# Substitutions in a minibinder against an archaeal cupin

The starting design was a helical minibinder of 90 residues that sat with its first helix, fourth helix and C-terminal tail against the target, an archaeal cupin type-2 domain-containing protein.

Target sequence: MDVTNVPSADREESDHPVQVGSPLITDGVENAFDGTTVSAAEVTFRPGERTKFHAHAGVQILYVTGGVGMVGNREEEREVSEGDLVVFEPGEEHWHGTSEDAGSEFSHVYFLAEPDDGELTIQEAP

Starting binder sequence: SAEEFALSVFRFVRSQNRKIAKEFGGKGFPNAEELLRLADRFDALLDRAEREGPTPDLMARLQALYDRSMALYETFPEVNAHYARQFRRQ

The two are predicted to dock like this:
Amino acid sequence: MDVTNVPSADREESDHPVQVGSPLITDGVENAFDGTTVSAAEVTFRPGERTKFHAHAGVQILYVTGGVGMVGNREEEREVSEGDLVVFEPGEEHWHGTSEDAGSEFSHVYFLAEPDDGELTIQEAP
Amino acid sequence: SAEEFALSVFRFVRSQNRKIAKEFGGKGFPNAEELLRLADRFDALLDRAEREGPTPDLMARLQALYDRSMALYETFPEVNAHYARQFRRQ
């Protein structure tokens, strides 16, 4: 059993190619079984920061922990706020983060169940 | 652009080299110090690319650091798997 207190966890800027900007990511948790890795961590997007459009081979769930942000797929965009749960289906192209004119930061925990041989796809243009 | 994406991957690998050296250096991975040296070289070239723009020479040199990093990961299956998971986790 592993316990991580997210508010006190160390945070660092993400260099990941999926990001616009360098959002802050906590140390997280992960566990692997039967060819799948399940992971979770909190991400904080400062104004102007977001992900690019991307797709996971597995399910991703977000739980909004602070602020107001945006989530979107190729069909729609929605505003989300603290306490909201968001589900992205396997292969669904999506993005999440702050709106273009955000005045404050937005944070969520992600939960990701990804097959070990799955691929992340990233779109460089909208 | 393709160049902007490549630069973002180079920044990610630089950071992963440091994390992998810390995580696996005491677990039998013999190349932790070389990964740290590669991360320092990534920093120098990436800082220069930010100041002066990414010339073909700088991109080729960054690509060489990337290739060496991947080769070192492949020598140790647990490191290689760790890198793949970190890339997917976003």
């Amino acid at each position: 059993m592993d316990v991580t207190n997210v508010p006190s966890a160390d945070r660092e800027e993400s260099d990941h190619p999926v990001q616009v900007g360098s959002p802050l990511i906590t140390d997280g948790v992960e566990n692997a079984f039967d060819g799948t890795t399940v992971s979770a961590a909190e991400v904080t997007f400062r104004p102007g920061e977001r992900t690019k459009f991307h797709a996971h081979a597995g399910v991703q769930i977000l739980y909004v922990t602070g602020g107001v942000g945006m989530v979107g797929n190729r069909e729609e965009e929605r505003e989300v706020s603290e306490g909201d749960l968001v589900v992205f289906e396997p292969g669904e192209e999506h993005w999440h983060g702050t709106s273009e004119d955000a005045g404050s930061e937005f944070s969520h925990v992600y939960f990701l169940a990804e097959p070990d041989d799955g691929e992340l796809t990233i779109q460089e243009a909208p | 652009s393709a160049e902007e994406f490549a630069l973002s991957v180079f920044r990610f690998v630089r950071s992963q080299n440091r994390k992998i050296a810390k995580e696996f250096g005491g677990k039998g991975f013999p190349n932790a110090e070389e990964l740290l040296r590669l991360a320092d070289r990534f920093d120098a070239l990436l800082d220069r690319a930010e100041r002066e723009g990414p010339t073909p020479d700088l991109m080729a040199r960054l690509q060489a650091l990337y290739d060496r990093s991947m080769a070192l990961y492949e020598t140790f299956p647990e490191v290689n798997a760790h890198y793949a998971r970190q890339f997917r986790r976003q």

In binder helix 1, F5, S8, V9 and F12 gathered around target loop residue P17, while R14 and S15 engaged target D15 and K19 paired with target E12. At the binder's other end, R85 and R89 formed salt bridges with target E30, F87 and Q90 touched target H16, and R88 lay against target E114 and D116.

All structures and binding changes reported here were predicted, not measured. Each mutant was built from and compared with the best design so far, called the reference.

## 1. V9→Y, R14→N and F87→Y

Combining V9→Y, R14→N and F87→Y sent computed binding sharply down. The mutant could not be placed reliably on the target. Losing the salt bridge to target D15 or crowding target P17 may have been responsible, but the effects could not be separated.

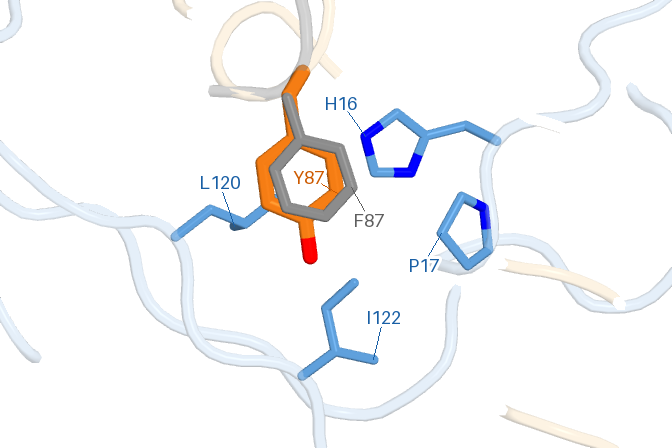
F87→Y beside target H16, P17, L120 and I122, with the old side chain gray, the new one orange and target residues blue. Each close-up shows one of several predicted models, with close polar atoms joined by dashes; the text counts only contacts that most of the models share.

## 2. F5→Y and V9→L

The pair F5→Y and V9→L was predicted to be neutral. Tyrosine preserved the ring's contacts with target P17, I122 and E124, whereas leucine only grazed the proline that valine had rested on. The starting design remained the reference.

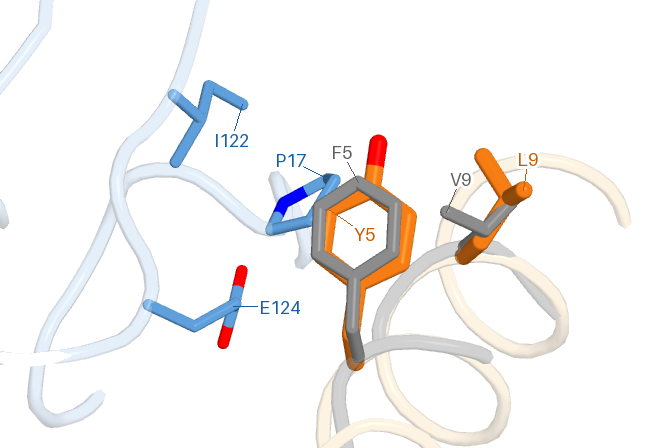
F5→Y and V9→L near target P17, I122 and E124.

## 3. S1→Q

S1→Q left predicted affinity essentially unchanged and was not retained. Neither side chain made lasting contact with the target from the binder's N-terminus.

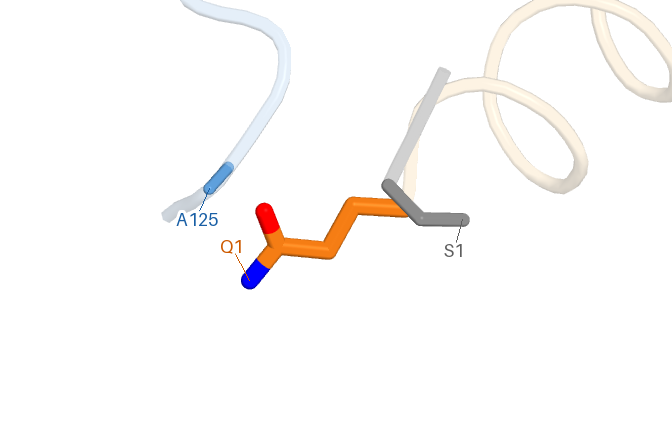
S1→Q with target A125.

## 4. F87→S and R89→Q

With F87→S and R89→Q, computed binding went up, and this mutant became the reference. Binder S87 gave up the ring's packing on target H16 and P17 but kept the backbone hydrogen bond to that histidine. In the tail, Q89 replaced the salt bridge to target E30 with a hydrogen bond and lost the bonds to target Y110, while gaining packing on target L112 and a backbone bond to target H16.

Binder Q86 also bonded to target H16, and binder Q90 reached target S14 and I25. Smaller side chains may have let the tail settle more closely, although neither substitution could be credited alone.

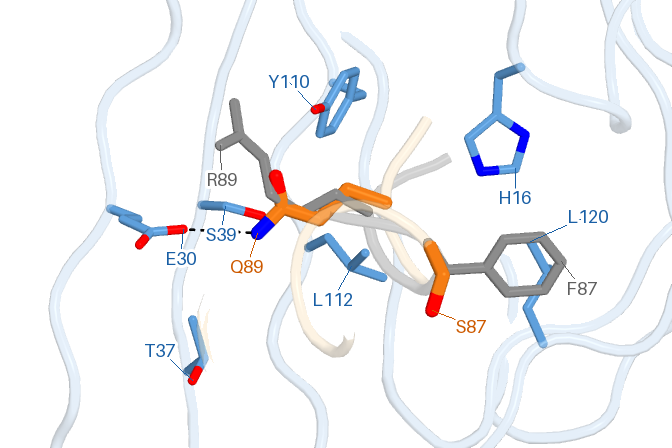
R89→Q and F87→S among target residues including H16, E30, S39, Y110 and L112.

## 5. F12→Y and Q89→R

Introducing F12→Y with the reversion Q89→R was predicted to be strongly deleterious. Binder Y12 kept the packing on target D15, H16 and P17, but arginine lost glutamine's hydrogen bonds and merely brushed target G28, A41 and Y110. The salt bridge from binder R14 and backbone bonds from binder Q86 and R88 also disappeared, suggesting a disturbance across the interface.

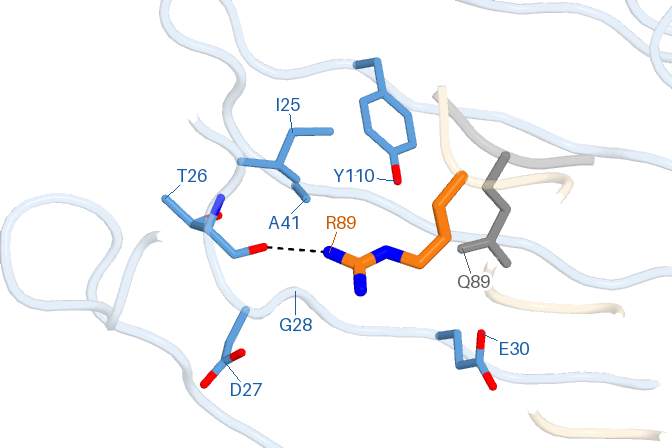
Q89→R near target residues including G28, E30, A41 and Y110.

## 6. R14→Y, R85→M and R88→L

Predicted affinity was much lower for R14→Y, R85→M and R88→L together, and no dependable binding geometry emerged. In the reference, these arginines formed salt bridges with target D15, E30, E114 and D116. Uncharged replacements probably suited this acidic surface poorly.

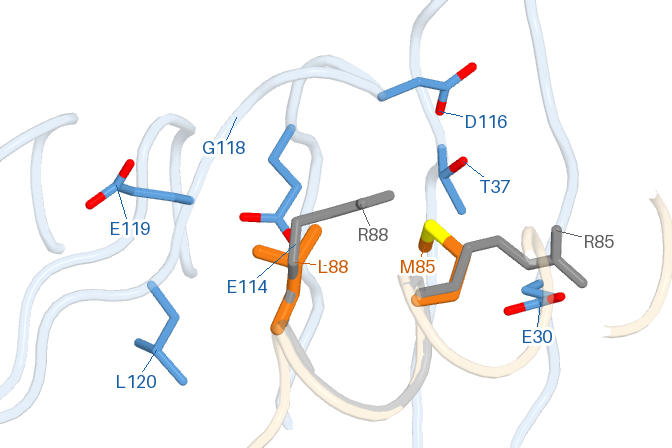
R88→L and R85→M, superimposed on the earlier design's pose, near target E30, T37, E114 and D116.

## 7. F12→Y

On its own, F12→Y lowered computed binding. The ring still lay on target D15, H16 and P17, so local contacts did not explain the cost of the hydroxyl, although binder Q86, R88 and Q90 each lost an interaction. The larger drop in mutant 5 suggested that Q89→R had added a penalty there.

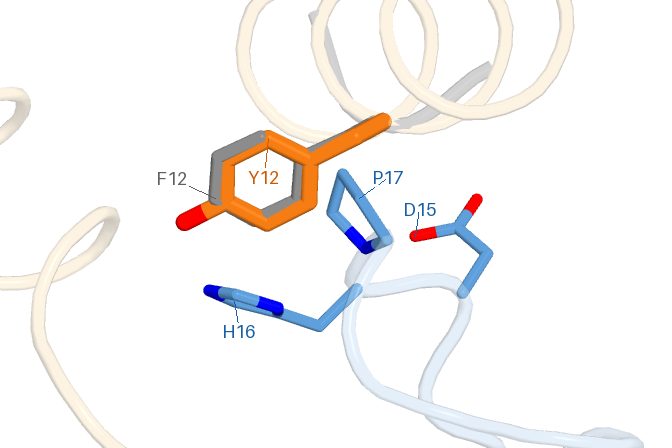
F12→Y against target D15, H16 and P17.

## 8. S15→Q

S15→Q, in helix 1, was predicted to be beneficial and was carried forward. Serine had hydrogen-bonded to target D15; glutamine bonded to the backbone of target E13 and D15 and kept the packing on the latter. Its longer reach and its amide, which can both donate and accept hydrogen bonds, probably suited this stretch of main chain. Binder K19 gained packing on target E12, while binder F5 and V9 lost packing on target I122 and P17, respectively.

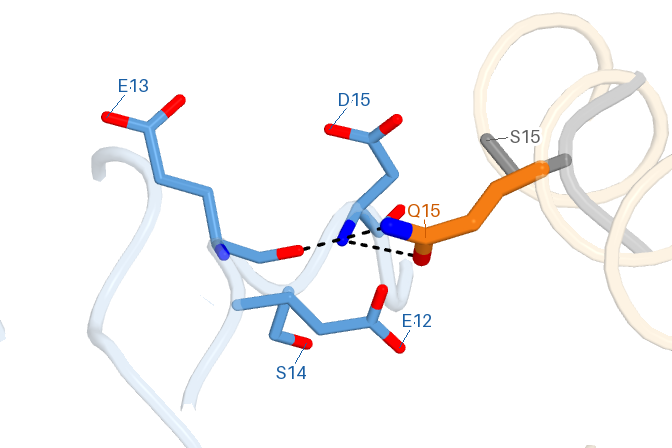
S15→Q alongside target E12, E13, S14 and D15.

## 9. Q16→M, N31→G and F42→L

Q16→M in helix 1, with N31→G and F42→L in helix 2, raised predicted affinity and gave a new reference. None of these positions touched the target consistently before or after, so contacts did not account for the gain. An effect on the binder's own fold was possible.

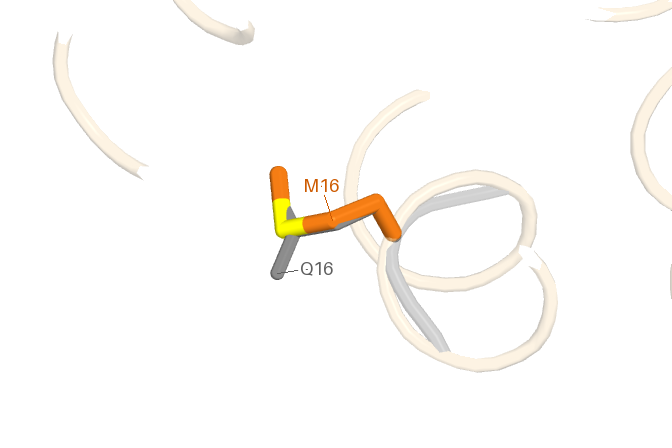
Q16→M, with no target residue near enough to be drawn.

## 10. V9→A, Q89→H and Q90→I

After V9→A, Q89→H and Q90→I, computed binding fell steeply, and the binder's placement became uncertain. Binder V9 had been marginal, whereas the tail glutamines had hydrogen-bonded to target S14, H16, Q19, E30 and H56. Disruption of that network was the likelier cause.

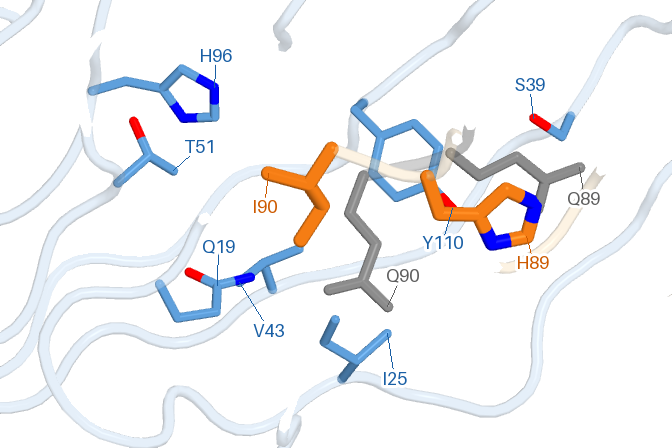
Q90→I and Q89→H among target residues including Q19, I25, S39 and Y110.

## 11. Q15→S

The reversion Q15→S gave lower predicted affinity. Serine again bonded to target D15, but the bonds to the target backbone were gone, as was the packing of binder R11 on that aspartate. This mirrored mutant 8 and supported the value of glutamine's reach.

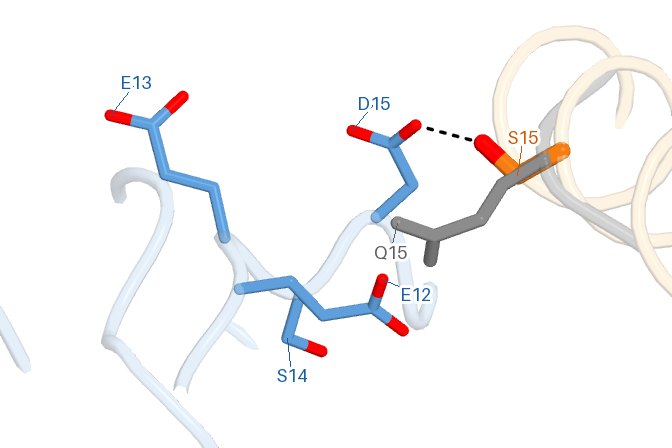
Q15→S beside target E12, E13, S14 and D15.

## 12. Q15→M

Computed binding went far down with Q15→M. Methionine, similar to glutamine in length, still leaned on target D15 but made no hydrogen bond. Because the short, polar serine had cost less, hydrogen bonding appeared to matter more here than size.

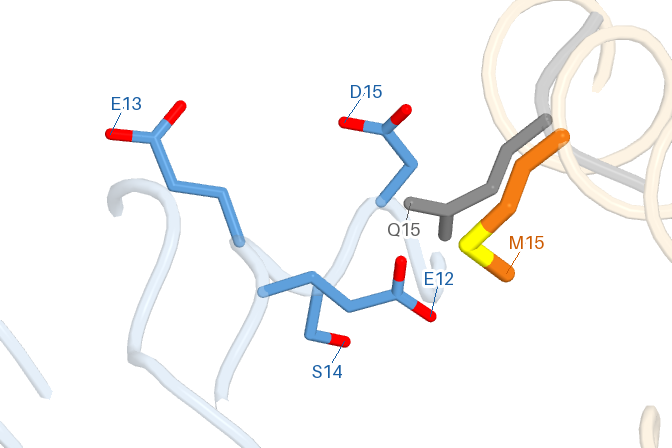
Q15→M next to target E12, E13, S14 and D15.

## 13. L42→F

The reversion L42→F was predicted to be neutral, and the reference kept leucine. Neither residue engaged the target steadily. The gain in mutant 9 therefore probably came from Q16→M, N31→G or both.

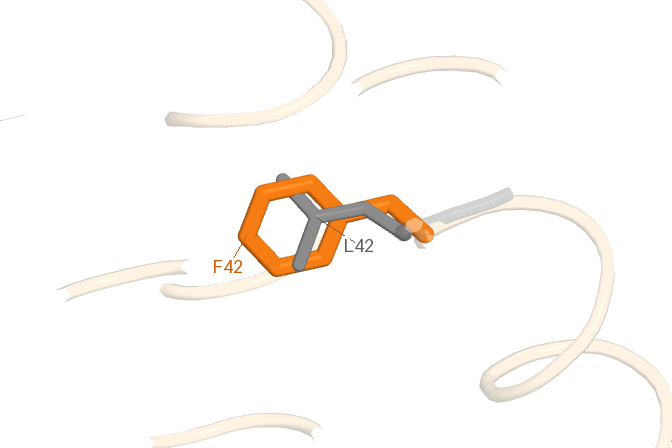
L42→F, with no target residue within drawing range.

## 14. Q15→S, G25→A and S87→Y

Together, Q15→S, G25→A and S87→Y reduced predicted affinity. Serine again forfeited the bonds to the target backbone, and binder position 25 stayed out of contact. Binder Y87 added packing on target P17, while binder R88 lost its salt bridge to target E114. Q15→S alone had produced a comparable decline and may have sufficed here.

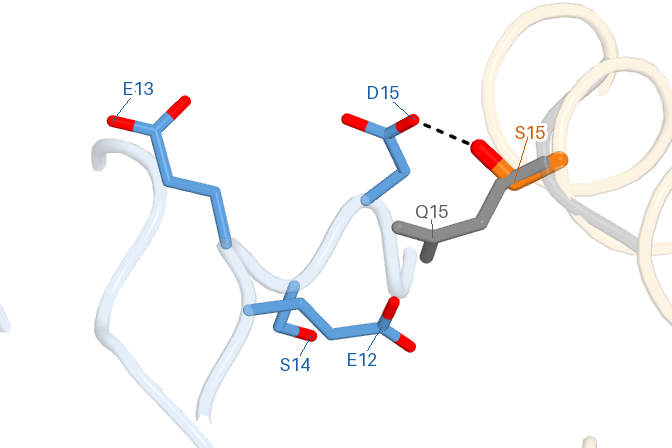
Q15→S with target E12, E13, S14 and D15.

## 15. F12→Y and Q90→D

F12→Y with Q90→D was predicted to be highly deleterious. The ring's contacts were unchanged, but the terminal aspartate left target S14, H16, I25 and Y110 and bonded to target Q19, H54, H56, Q60 and H96. The loss exceeded that from F12→Y alone, suggesting that these bonds did not make up for glutamine's combined polar and packing contacts.

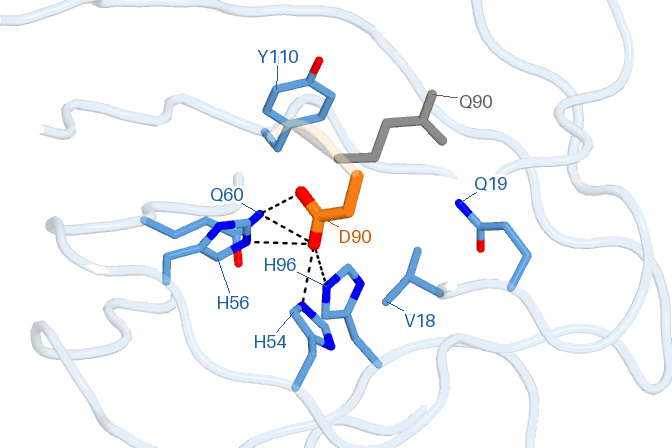
Q90→D among target residues including Q19, H54, H56, Q60 and H96.

## 16. R14→H

R14→H alone made predicted affinity much lower and left no reliable model of the complex. Histidine is shorter than arginine and mostly uncharged, so it probably could not sustain the salt bridge to target D15. Loss of this arginine could also have accounted for mutants 1 and 6.

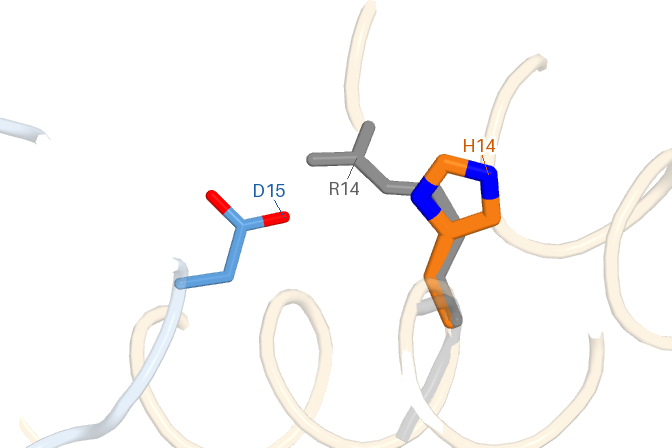
R14→H, superimposed on the earlier design's pose, beside target D15.

## 17. R88→W

With R88→W, in helix 4, computed binding dropped sharply. Tryptophan still touched target D116 but lost the salt bridges to target E114 and D116 and the hydrogen bonds to target H56 and D116. Binder Q90 also released target I25, H56 and Y110, suggesting that the arginine had both matched the local charge and positioned the tail.

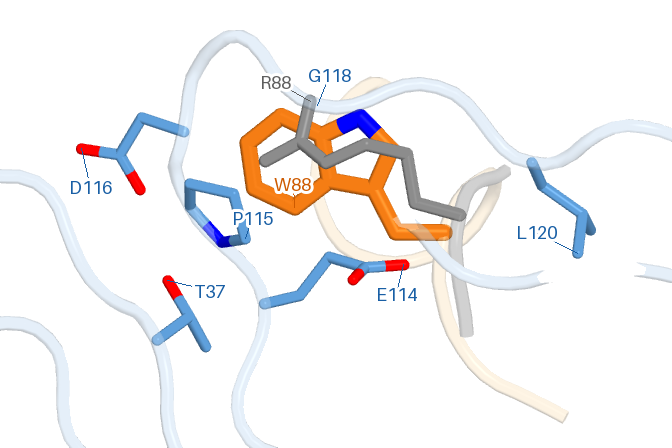
R88→W near target residues including E114, P115, D116 and G118.

## The final design and what the predictions favored

Mutant 9 was the best design, with far higher predicted affinity than the start. It carried S15→Q, Q16→M, N31→G, F42→L, F87→S and R89→Q.

Final binder sequence: SAEEFALSVFRFVRQMNRKIAKEFGGKGFPGAEELLRLADRLDALLDRAEREGPTPDLMARLQALYDRSMALYETFPEVNAHYARQSRQQ

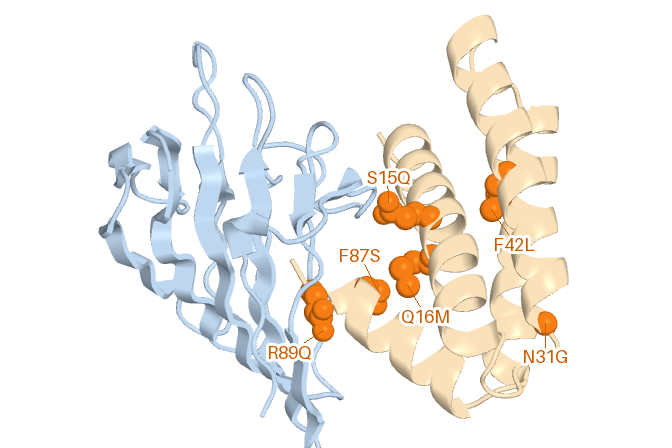
The final complex, with the target pale blue, the binder pale orange and side chains that differ from the start shown as orange spheres.

The predictions favored a binder anchored at two sites. In helix 1, they preferred phenylalanine at position 12 against target D15, H16 and P17, arginine at 14 to pair with target D15, and glutamine at 15 to bond to the target backbone. At the C-terminal end, they preferred arginine at 88 facing target E114 and D116, followed by neutral amides at 89 and 90. Serine at 87 and arginine at 85 belonged to this arrangement, although they, like the tail glutamines, were varied only in combinations.

Binder positions 1, 5 and 42 tolerated the substitutions tried, and position 9 tolerated leucine. The predictions disfavored removing the positive charge at 14 or 88, adding a hydroxyl to the ring at 12, and placing a short or nonpolar residue at 15. Less directly, they argued against charged or hydrophobic replacements for the tail glutamines.